The target was a DUF1540 domain-containing protein from Pseudomonadota.

Target sequence: MPVGTTSSRRIPMKNIVIEMPTVASCLATECAYNVNEDCHARAITVGNSLHAGCDTFFSGSEHTRAVQRTAGVGACKSKECEFNQDLECMADSITVAPHGKAVDCMTYAPR

Starting nanobody, numbered sequentially along the chain: QVQLVESGGGLVQAGGSLRLSCAASGFTVSRHLMAWYRQAPGKQRELVAAIIPLGNTYYADFVKGRFTISRGNAKNTVYLQMNSLSVEDTAVYYCATRMRYSGSRYVDYWGQGTQVTVSS

Computed backbone of the complex, before any changes:
């Protein structure tokens, strides 16, 4: 008896390299992505509403076990920052820290 | 060789002031995050203050405006001016920096520490 078969099409995977500024240090140790003042998210977004806040911040008592990667800066909404070009951070690296009740990019520099 | 050497610690009366210095060699302090940490007996080390290359600063909540981090770039030195000291500020104070060595990987360098003792 013939057996019906359906072949699936496969699209070859390509290597994708995304270069981003690094998060050199994050002093918000209450963040679940923070281990030893490193950010271990894959990437962060900077700039909530009125200033250069870390939009990726997540307060939690259990921290990530994925400590083999250090975050880049994926997007920056802080258009007033001199390092912001086309909603991207052009600094080589940034430092993130608590600032009052918020968690902010310390590298922010007004134009 | 990266080296950090703290000085300026000592015994001071409560309400007094001290200025700590961290002389750096093997790198330029204005190009790296520089920080002061402290460790009291039986406690974990805690961040006191930090300054980044752009000059922006961070202070732990317990500082409450009493301490000021700064740097003298001509002397390649980082300072911690400590005012209104209390016995709770008694600790060994360490200068530290974080340097990139590969891609997104960093290494920390520490000084030997300088003792600050505040008597009532």
């Amino acid at each position: 008896m013939p057996v019906g078969t359906t072949s699936s099409r496969r699209i070859p995977m390509k290597n994708i390299v995304i270069e981003m500024p690094t998060v050199a240090s994050c002093l918000a140790t209450e963040c679940a992505y923070n281990v030893n003042e490193d950010c271990h998210a894959r990437a962060i977004t900077v700039g909530n509403s009125l200033h250069a806040g870390c939009d990726t911040f997540f307060s939690g008592s259990e921290h990530t076990r994925a400590v083999q990667r250090t975050a880049g800066v994926g997007a920056c909404k802080s258009k007033e920052c001199e390092f912001n070009q086309d909603l991207e951070c052009m600094a080589d690296s940034i430092t993130v820290a608590p600032h009052g009740k918020a968690v902010d990019c310390m590298t922010y520099a007004p134009r | 060789q990266v080296q950090l050497v703290e000085s300026g610690g000592g015994l001071v009366q409560a309400g007094g002031s001290l200025r700590l210095s961290c002389a750096a060699s093997g790198f330029t302090v204005s190009r790296h995050l520089m920080a002061w940490y402290r460790q009291a007996p039986g406690k974990q080390r805690e961040l006191v203050a930090a300054i980044i290359p752009l000059g922006n600063t961070y202070y732990a909540d317990f500082v409450k405006g009493r301490f000021t981090i700064s740097r003298g770039n001509a002397k390649n030195t980082v300072y911690l001016q400590m005012n209104s000291l209390s016995v709770e500020d008694t600790a060994v104070y360490y200068c530290a920096t974080r340097m990139r060595y590969s891609g997104s990987r960093y290494v920390d360098y520490w000084g030997q520490g300088t003792q600050v003792t505040v008597s009532s």

All structures and binding effects here were computed, and none was tested experimentally.

The predicted affinity of p.Arg100Leu came out far behind that of the starting design. In CDR3, Arg100 had formed a salt bridge with target Asp92 and a hydrogen bond with target Thr22. Leucine can supply neither, and the variant could not be placed confidently on the target.

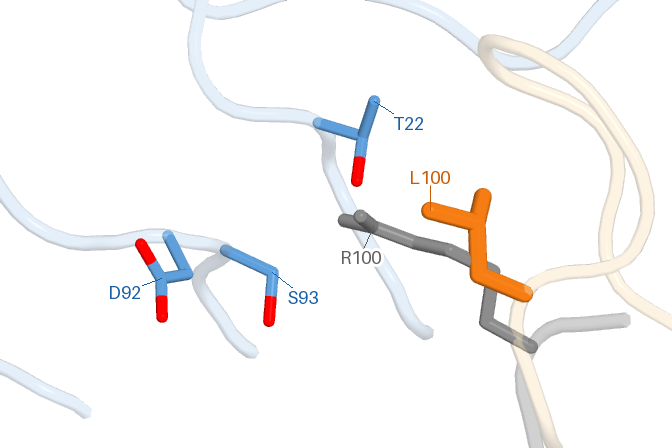
p.Arg100Leu near target Thr22, Asp92 and Ser93, with the old side chain gray, the new one orange and target residues blue. Throughout, dashed lines are the polar contacts of just the one model drawn; the text follows the consensus of the predictions, so the two can differ.

p.Tyr106Val likely disfavored complex formation by a wide margin. This CDR3 tyrosine had hydrogen-bonded to target Thr22 and rested against target Ala24. No reliable pose emerged, but valine was plausibly too short to span that surface.

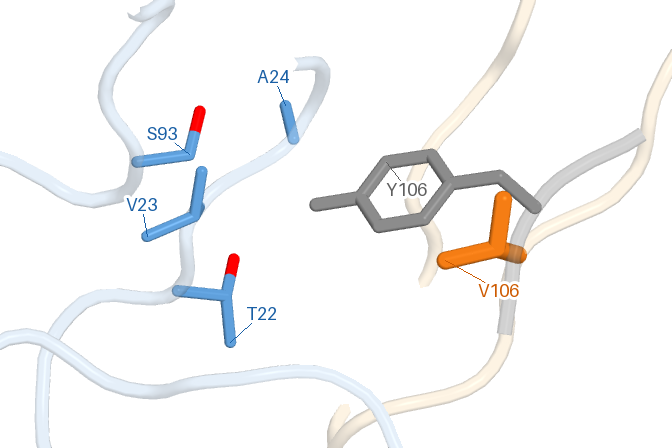
p.Tyr106Val beside target Thr22 and Ala24.

With p.Arg98Tyr present, the binder's hold was expected to loosen greatly. Arg98 in CDR3 had hydrogen-bonded to the target backbone at Ala24, Asn36 and Glu37 and paired with target Asp38. The variant's placement was uncertain, though tyrosine lacks both the charge and the multiple donors behind that network.

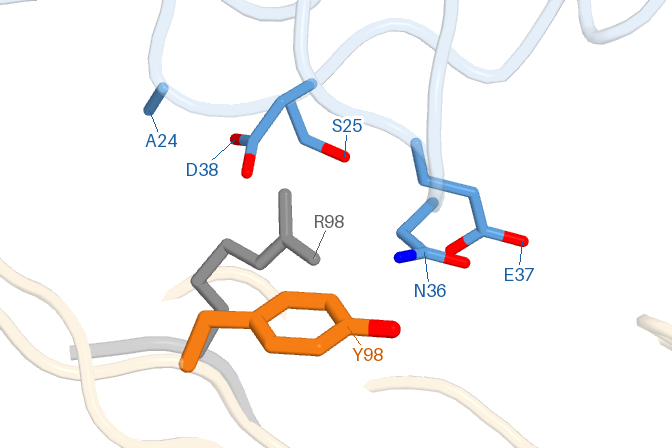
p.Arg98Tyr overlaid on the earlier pose, near target Ala24, Asn36, Glu37 and Asp38.

Following p.Tyr106Gln, the binder was predicted to bind more weakly, and its pose was unresolved. The penalty was smaller than with valine, perhaps because glutamine kept some of tyrosine's reach and polarity near target Thr22.

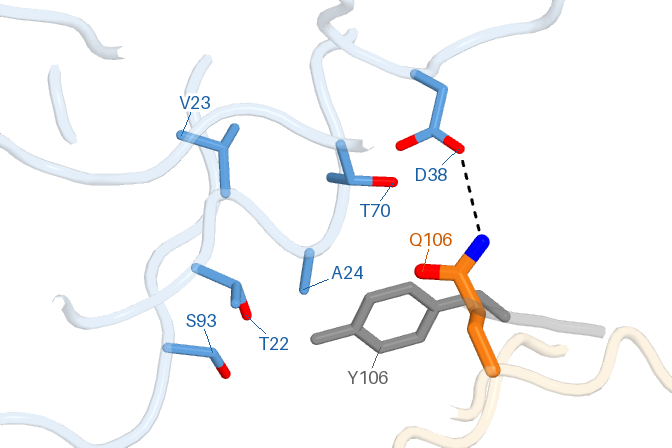
p.Tyr106Gln near target Thr22, Ala24 and Thr70.

p.Asn56Leu was a probable severe impairment. Asn56 in CDR2 had hydrogen-bonded to the target backbone at Met106 and Tyr108. Leucine, which gave no dependable pose, is similar in size, suggesting that the amide was what mattered.

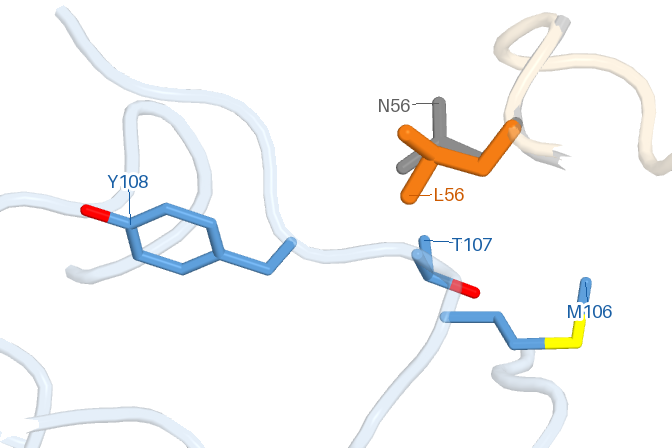
p.Asn56Leu overlaid on the earlier pose, beside target Met106, Thr107 and Tyr108.

Put simply, p.Leu54Phe, p.Arg98Lys and p.Tyr106His together were predicted to make the binder stick far less tightly. Leu54 in CDR2 had leaned on target Phe83 and Thr107, while the other two changes altered CDR3 hydrogen-bonding groups. Without a trustworthy complex or separate tests, the loss could not be assigned to any one change.

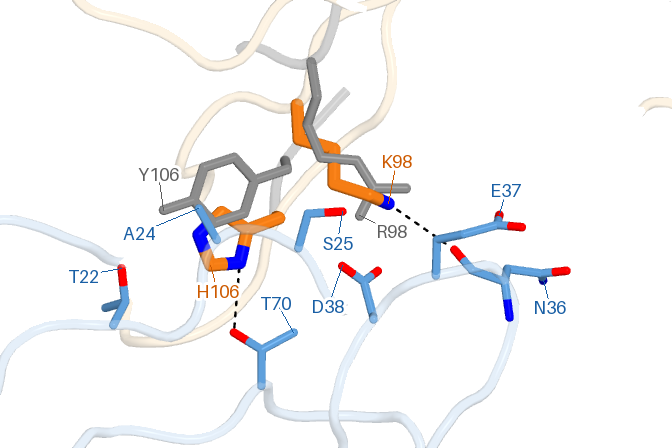
p.Arg98Lys and p.Tyr106His near target Thr22, Ala24, Glu37 and Asp38.

The computed affinity of p.Met99Leu fell behind that of the current lead, still the starting design. Met99 in CDR3 had no lasting target contact and the variant had no clear pose, so contacts did not explain the result.

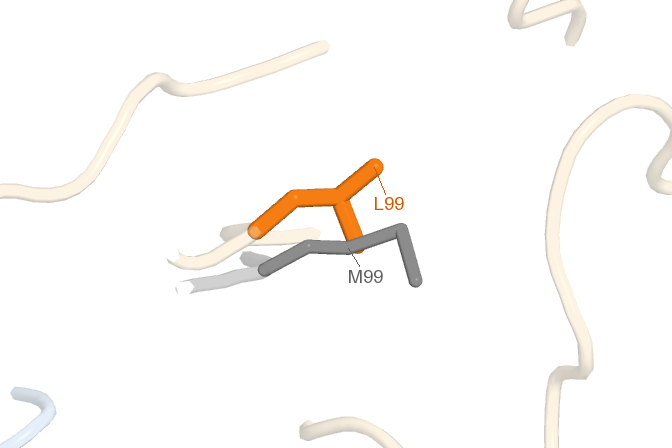
p.Met99Leu, with no target residue close enough to draw.

p.Asn56Ile likely disfavored complex formation strongly, and no convincing arrangement was found. Like leucine, isoleucine has no side-chain group for hydrogen bonding to the target backbone, which strengthened the case for an amide here.

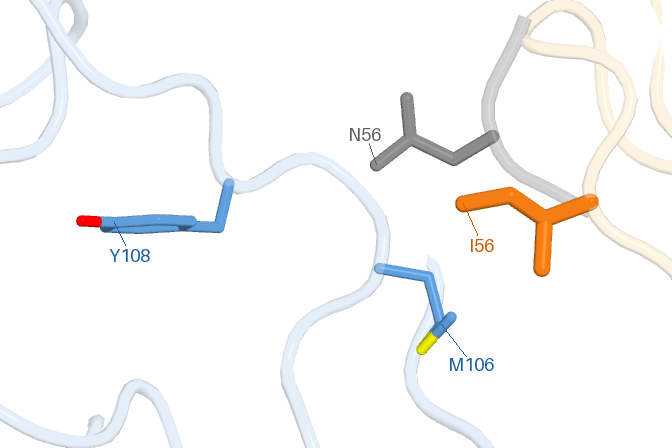
p.Asn56Ile beside target Met106 and Tyr108.

With p.Leu33Glu in place, the modeled hold loosened sharply. Leu33 in CDR1 had sat against target Thr95. The new geometry was uncertain, but partly burying a carboxylate at a nonpolar contact could have been costly.

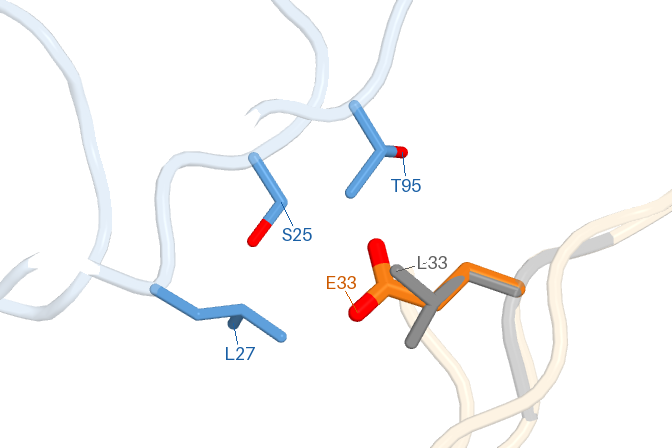
p.Leu33Glu overlaid on the earlier pose, near target Ser25, Leu27 and Thr95.

Following p.Leu54Asn, the binder was predicted to bind much more strongly, and this design became the current lead. Leucine's packing against target Phe83 and Thr107 gave way to hydrogen bonds with the target backbone at Met106 and Thr107. Binder Ile52 also lost its contact with target Thr107. Satisfying the backbone of this target loop was apparently worth more than the lost packing.

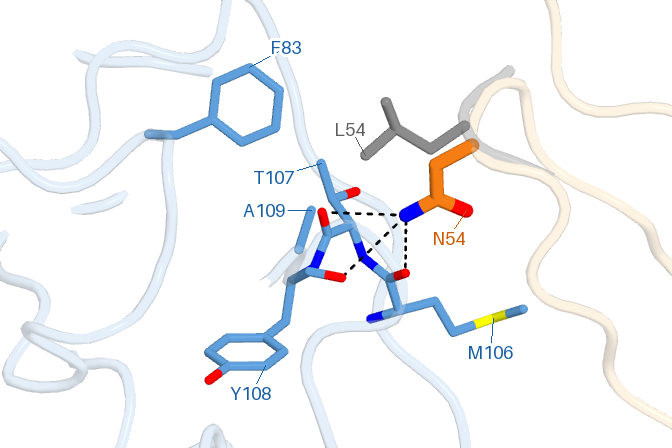
p.Leu54Asn near target Phe83, Met106 and Thr107.

Adding p.Tyr58Trp, p.Arg100Glu and p.Tyr106Phe to that lead was a probable major impairment, with no credible pose. Tyr58 in CDR2 had nestled among target Leu27, Ala97, Pro98 and Met106. Tryptophan may have crowded that patch, glutamate may have repelled target Asp92, and phenylalanine lacked the hydroxyl for target Thr22. These effects could not be separated.

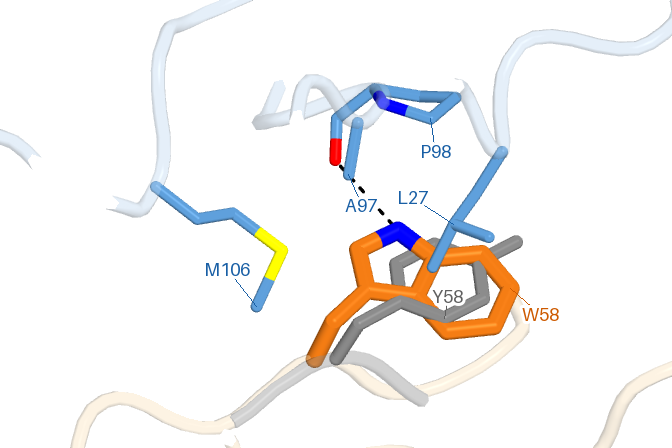
p.Tyr58Trp among target Leu27, Ala97, Pro98 and Met106.

In short, p.Tyr106Met was expected to make the binder stick much less tightly. Methionine still touched target Ala24 but lost both the packing and the hydrogen bond at target Thr22. Binder Arg98 gained a hydrogen bond to target Ser25, while binder Arg100 lost its salt bridge and binder Tyr58 lost contact with target Met106. The tyrosine ring may therefore have helped seat the wider interface.

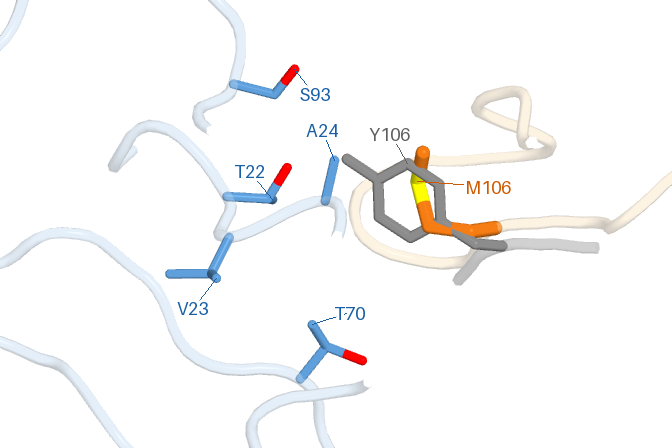
p.Tyr106Met beside target Thr22 and Ala24.

The predicted affinity of the design with p.Arg98Leu, p.Ser104Thr and p.Tyr106Asn came out far behind the current lead's. It lacked both the arginine that had paired with target Asp38 and the ring over target Thr22 and Ala24. Ser104 in CDR3 had bonded to target Thr70 through its own backbone, which threonine could also do, but the pose was too uncertain to check. No change could be blamed individually.

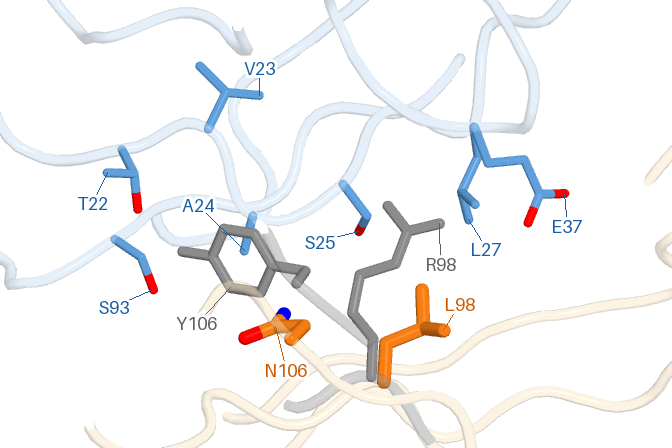
p.Arg98Leu and p.Tyr106Asn near target Thr22, Ala24 and Glu37.

p.Ser104Arg likely favored complex formation, and it joined p.Leu54Asn in the current lead. Arginine kept the bond from its backbone to target Thr70, added hydrogen bonds to the target backbone at Arg42 and Thr70, and lay against target Thr22, Thr70 and Ala71. Its long side chain, tipped with hydrogen-bond donors, presumably reached carbonyls that serine could not.

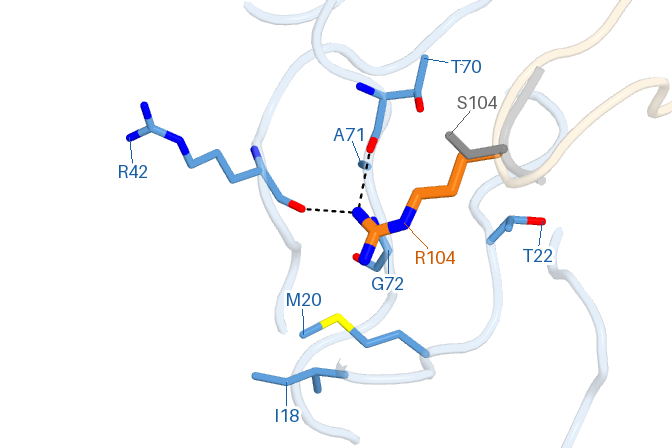
p.Ser104Arg near target Thr22, Arg42, Thr70 and Ala71.

With p.Ile52Val present, the binder's hold was expected to stay about the same, and the change was not kept. The smaller CDR2 side chain still met target Thr95 and Met106, and binder Asn54 gained a hydrogen bond to the backbone of target Tyr108. Isoleucine's extra carbon seemed dispensable.

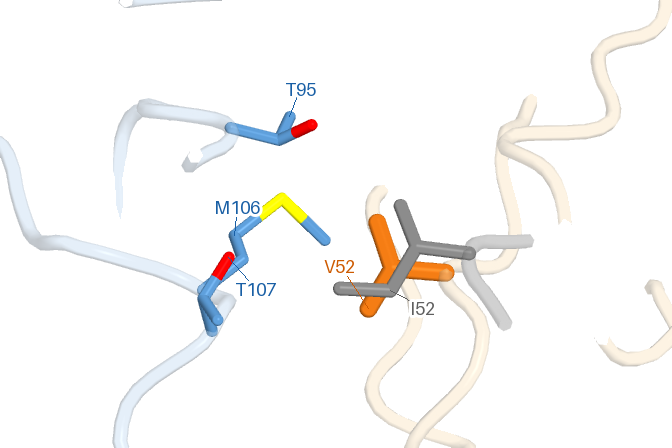
p.Ile52Val beside target Thr95, Met106 and Thr107.

Following p.Asn54Phe, p.Asn56Val and p.Tyr58Phe, predicted binding was far weaker. Both asparagines had hydrogen-bonded to the backbone of target Met106, whereas Phe54 only grazed that residue and Val56 offered packing alone. Binder Phe58 kept target Leu27 and Pro98 but lost Ala97 and Met106. Nearby, binder Leu47 shifted from target Leu27 to Glu37, and binder Leu33 picked up target Leu27. Stripping polar groups from CDR2 was a plausible cause, though no single change was isolated.

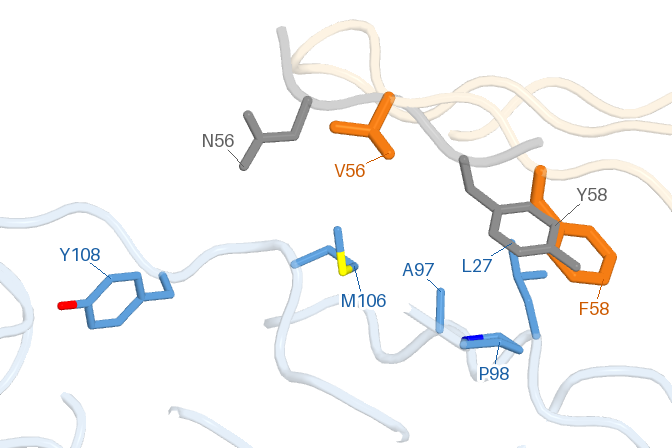
p.Tyr58Phe and p.Asn56Val near target Leu27, Pro98 and Met106.

p.Arg100Asn was a probable large impairment. Arginine had engaged both the backbone and the carboxylate of target Asp92, while asparagine made no persistent contact. As with leucine here, losing the positive charge near that acid may have been responsible.

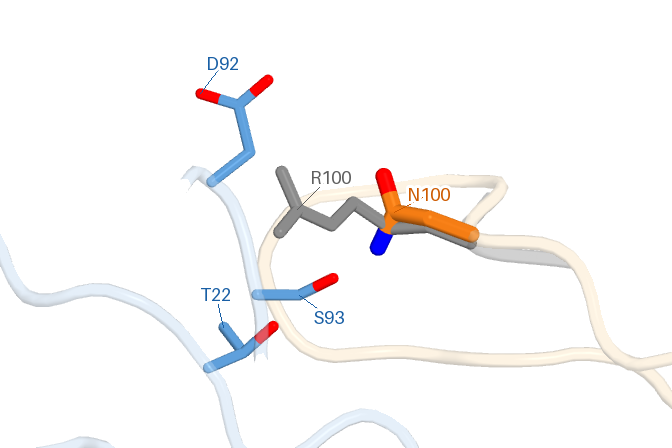
p.Arg100Asn near target Thr22, Asp92 and Ser93.

Put simply, p.Ala50Gln was predicted to make the binder stick far less tightly. Ala50 in CDR2 had only brushed target Leu27, so lost contacts explained little. Glutamine may have been too bulky for the space, although there was no firm pose to confirm this.

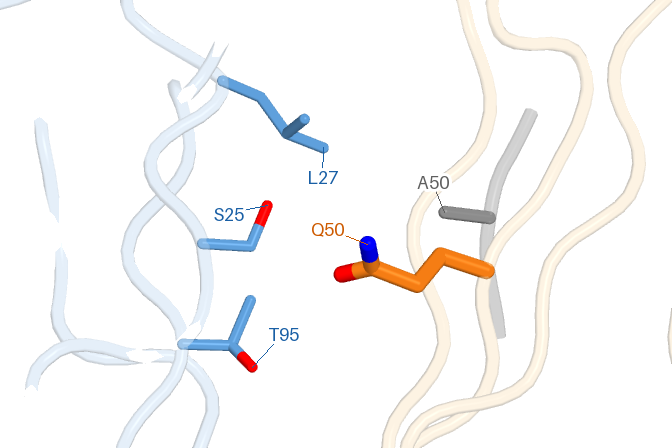
p.Ala50Gln near target Ser25, Leu27 and Thr95.

The computed affinity of the design with p.Arg100Lys, p.Val107Arg and p.Asp108Asn came out ahead of the current lead's, and all three CDR3 changes were kept. Lys100 gave up arginine's bonds to target Asp92 and made no steady contact. Binder position 107 had no steady contact before or after, and Asn108 gained only a faint one with target Glu37.

Elsewhere, binder Arg105 gained packing against target Gln68 and a bond to its backbone, and binder Arg98 gained contact with target Ser25 but lost its bond to Asn36. Binder Arg104 lost its packing at target Thr22 and its bond to Arg42. The loop may have resettled, or its greater positive charge may have suited the nearby target acids. Direct contacts did not explain the gain, and no one change could take the credit.

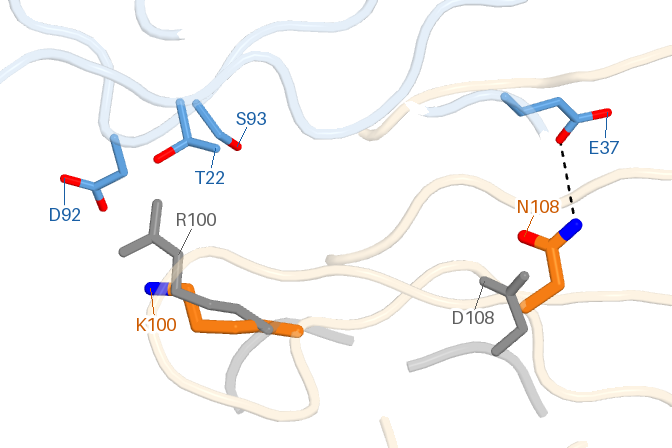
p.Arg100Lys and p.Asp108Asn near target Thr22, Glu37 and Asp92.

That design was the best overall, carrying p.Leu54Asn, p.Arg100Lys, p.Ser104Arg, p.Val107Arg and p.Asp108Asn. It was predicted to bind far better than the starting design, with a confidently modeled interface.

Final sequence: QVQLVESGGGLVQAGGSLRLSCAASGFTVSRHLMAWYRQAPGKQRELVAAIIPNGNTYYADFVKGRFTISRGNAKNTVYLQMNSLSVEDTAVYYCATRMKYSGRRYRNYWGQGTQVTVSS

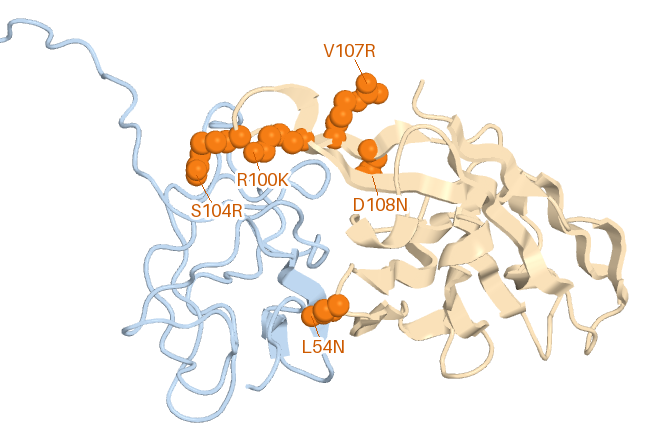
The final complex, with the target pale blue, the binder pale orange and side chains that differ from the start as orange spheres.

Overall, the predictions favored a binder whose side chains hydrogen-bonded to the backbone of the target's loops. In CDR2, that meant asparagines at 54 and 56, facing target Met106 and Thr107. In CDR3, it meant arginines: 98 at target Ala24 and Glu37, with a salt bridge to Asp38; 104 at target Met20, Thr22 and Thr70; and 105 at target Val67 and Gln68.

The favored packing came from binder Tyr106 over target Thr22 and Ala24, binder Tyr58 in the patch around target Leu27 and Pro98, and isoleucine or valine at binder position 52. Framework Tyr37 and Leu47 contacted target Glu37 and Leu27, respectively, but were never varied. A positive residue appeared preferable at binder position 100, even without a steady salt bridge. On the binder, the predictions argued against hydrophobic residues at 54 or 56, replacing Arg98 or Tyr106, leucine at 99, glutamate at 33 and the bulk of glutamine at 50.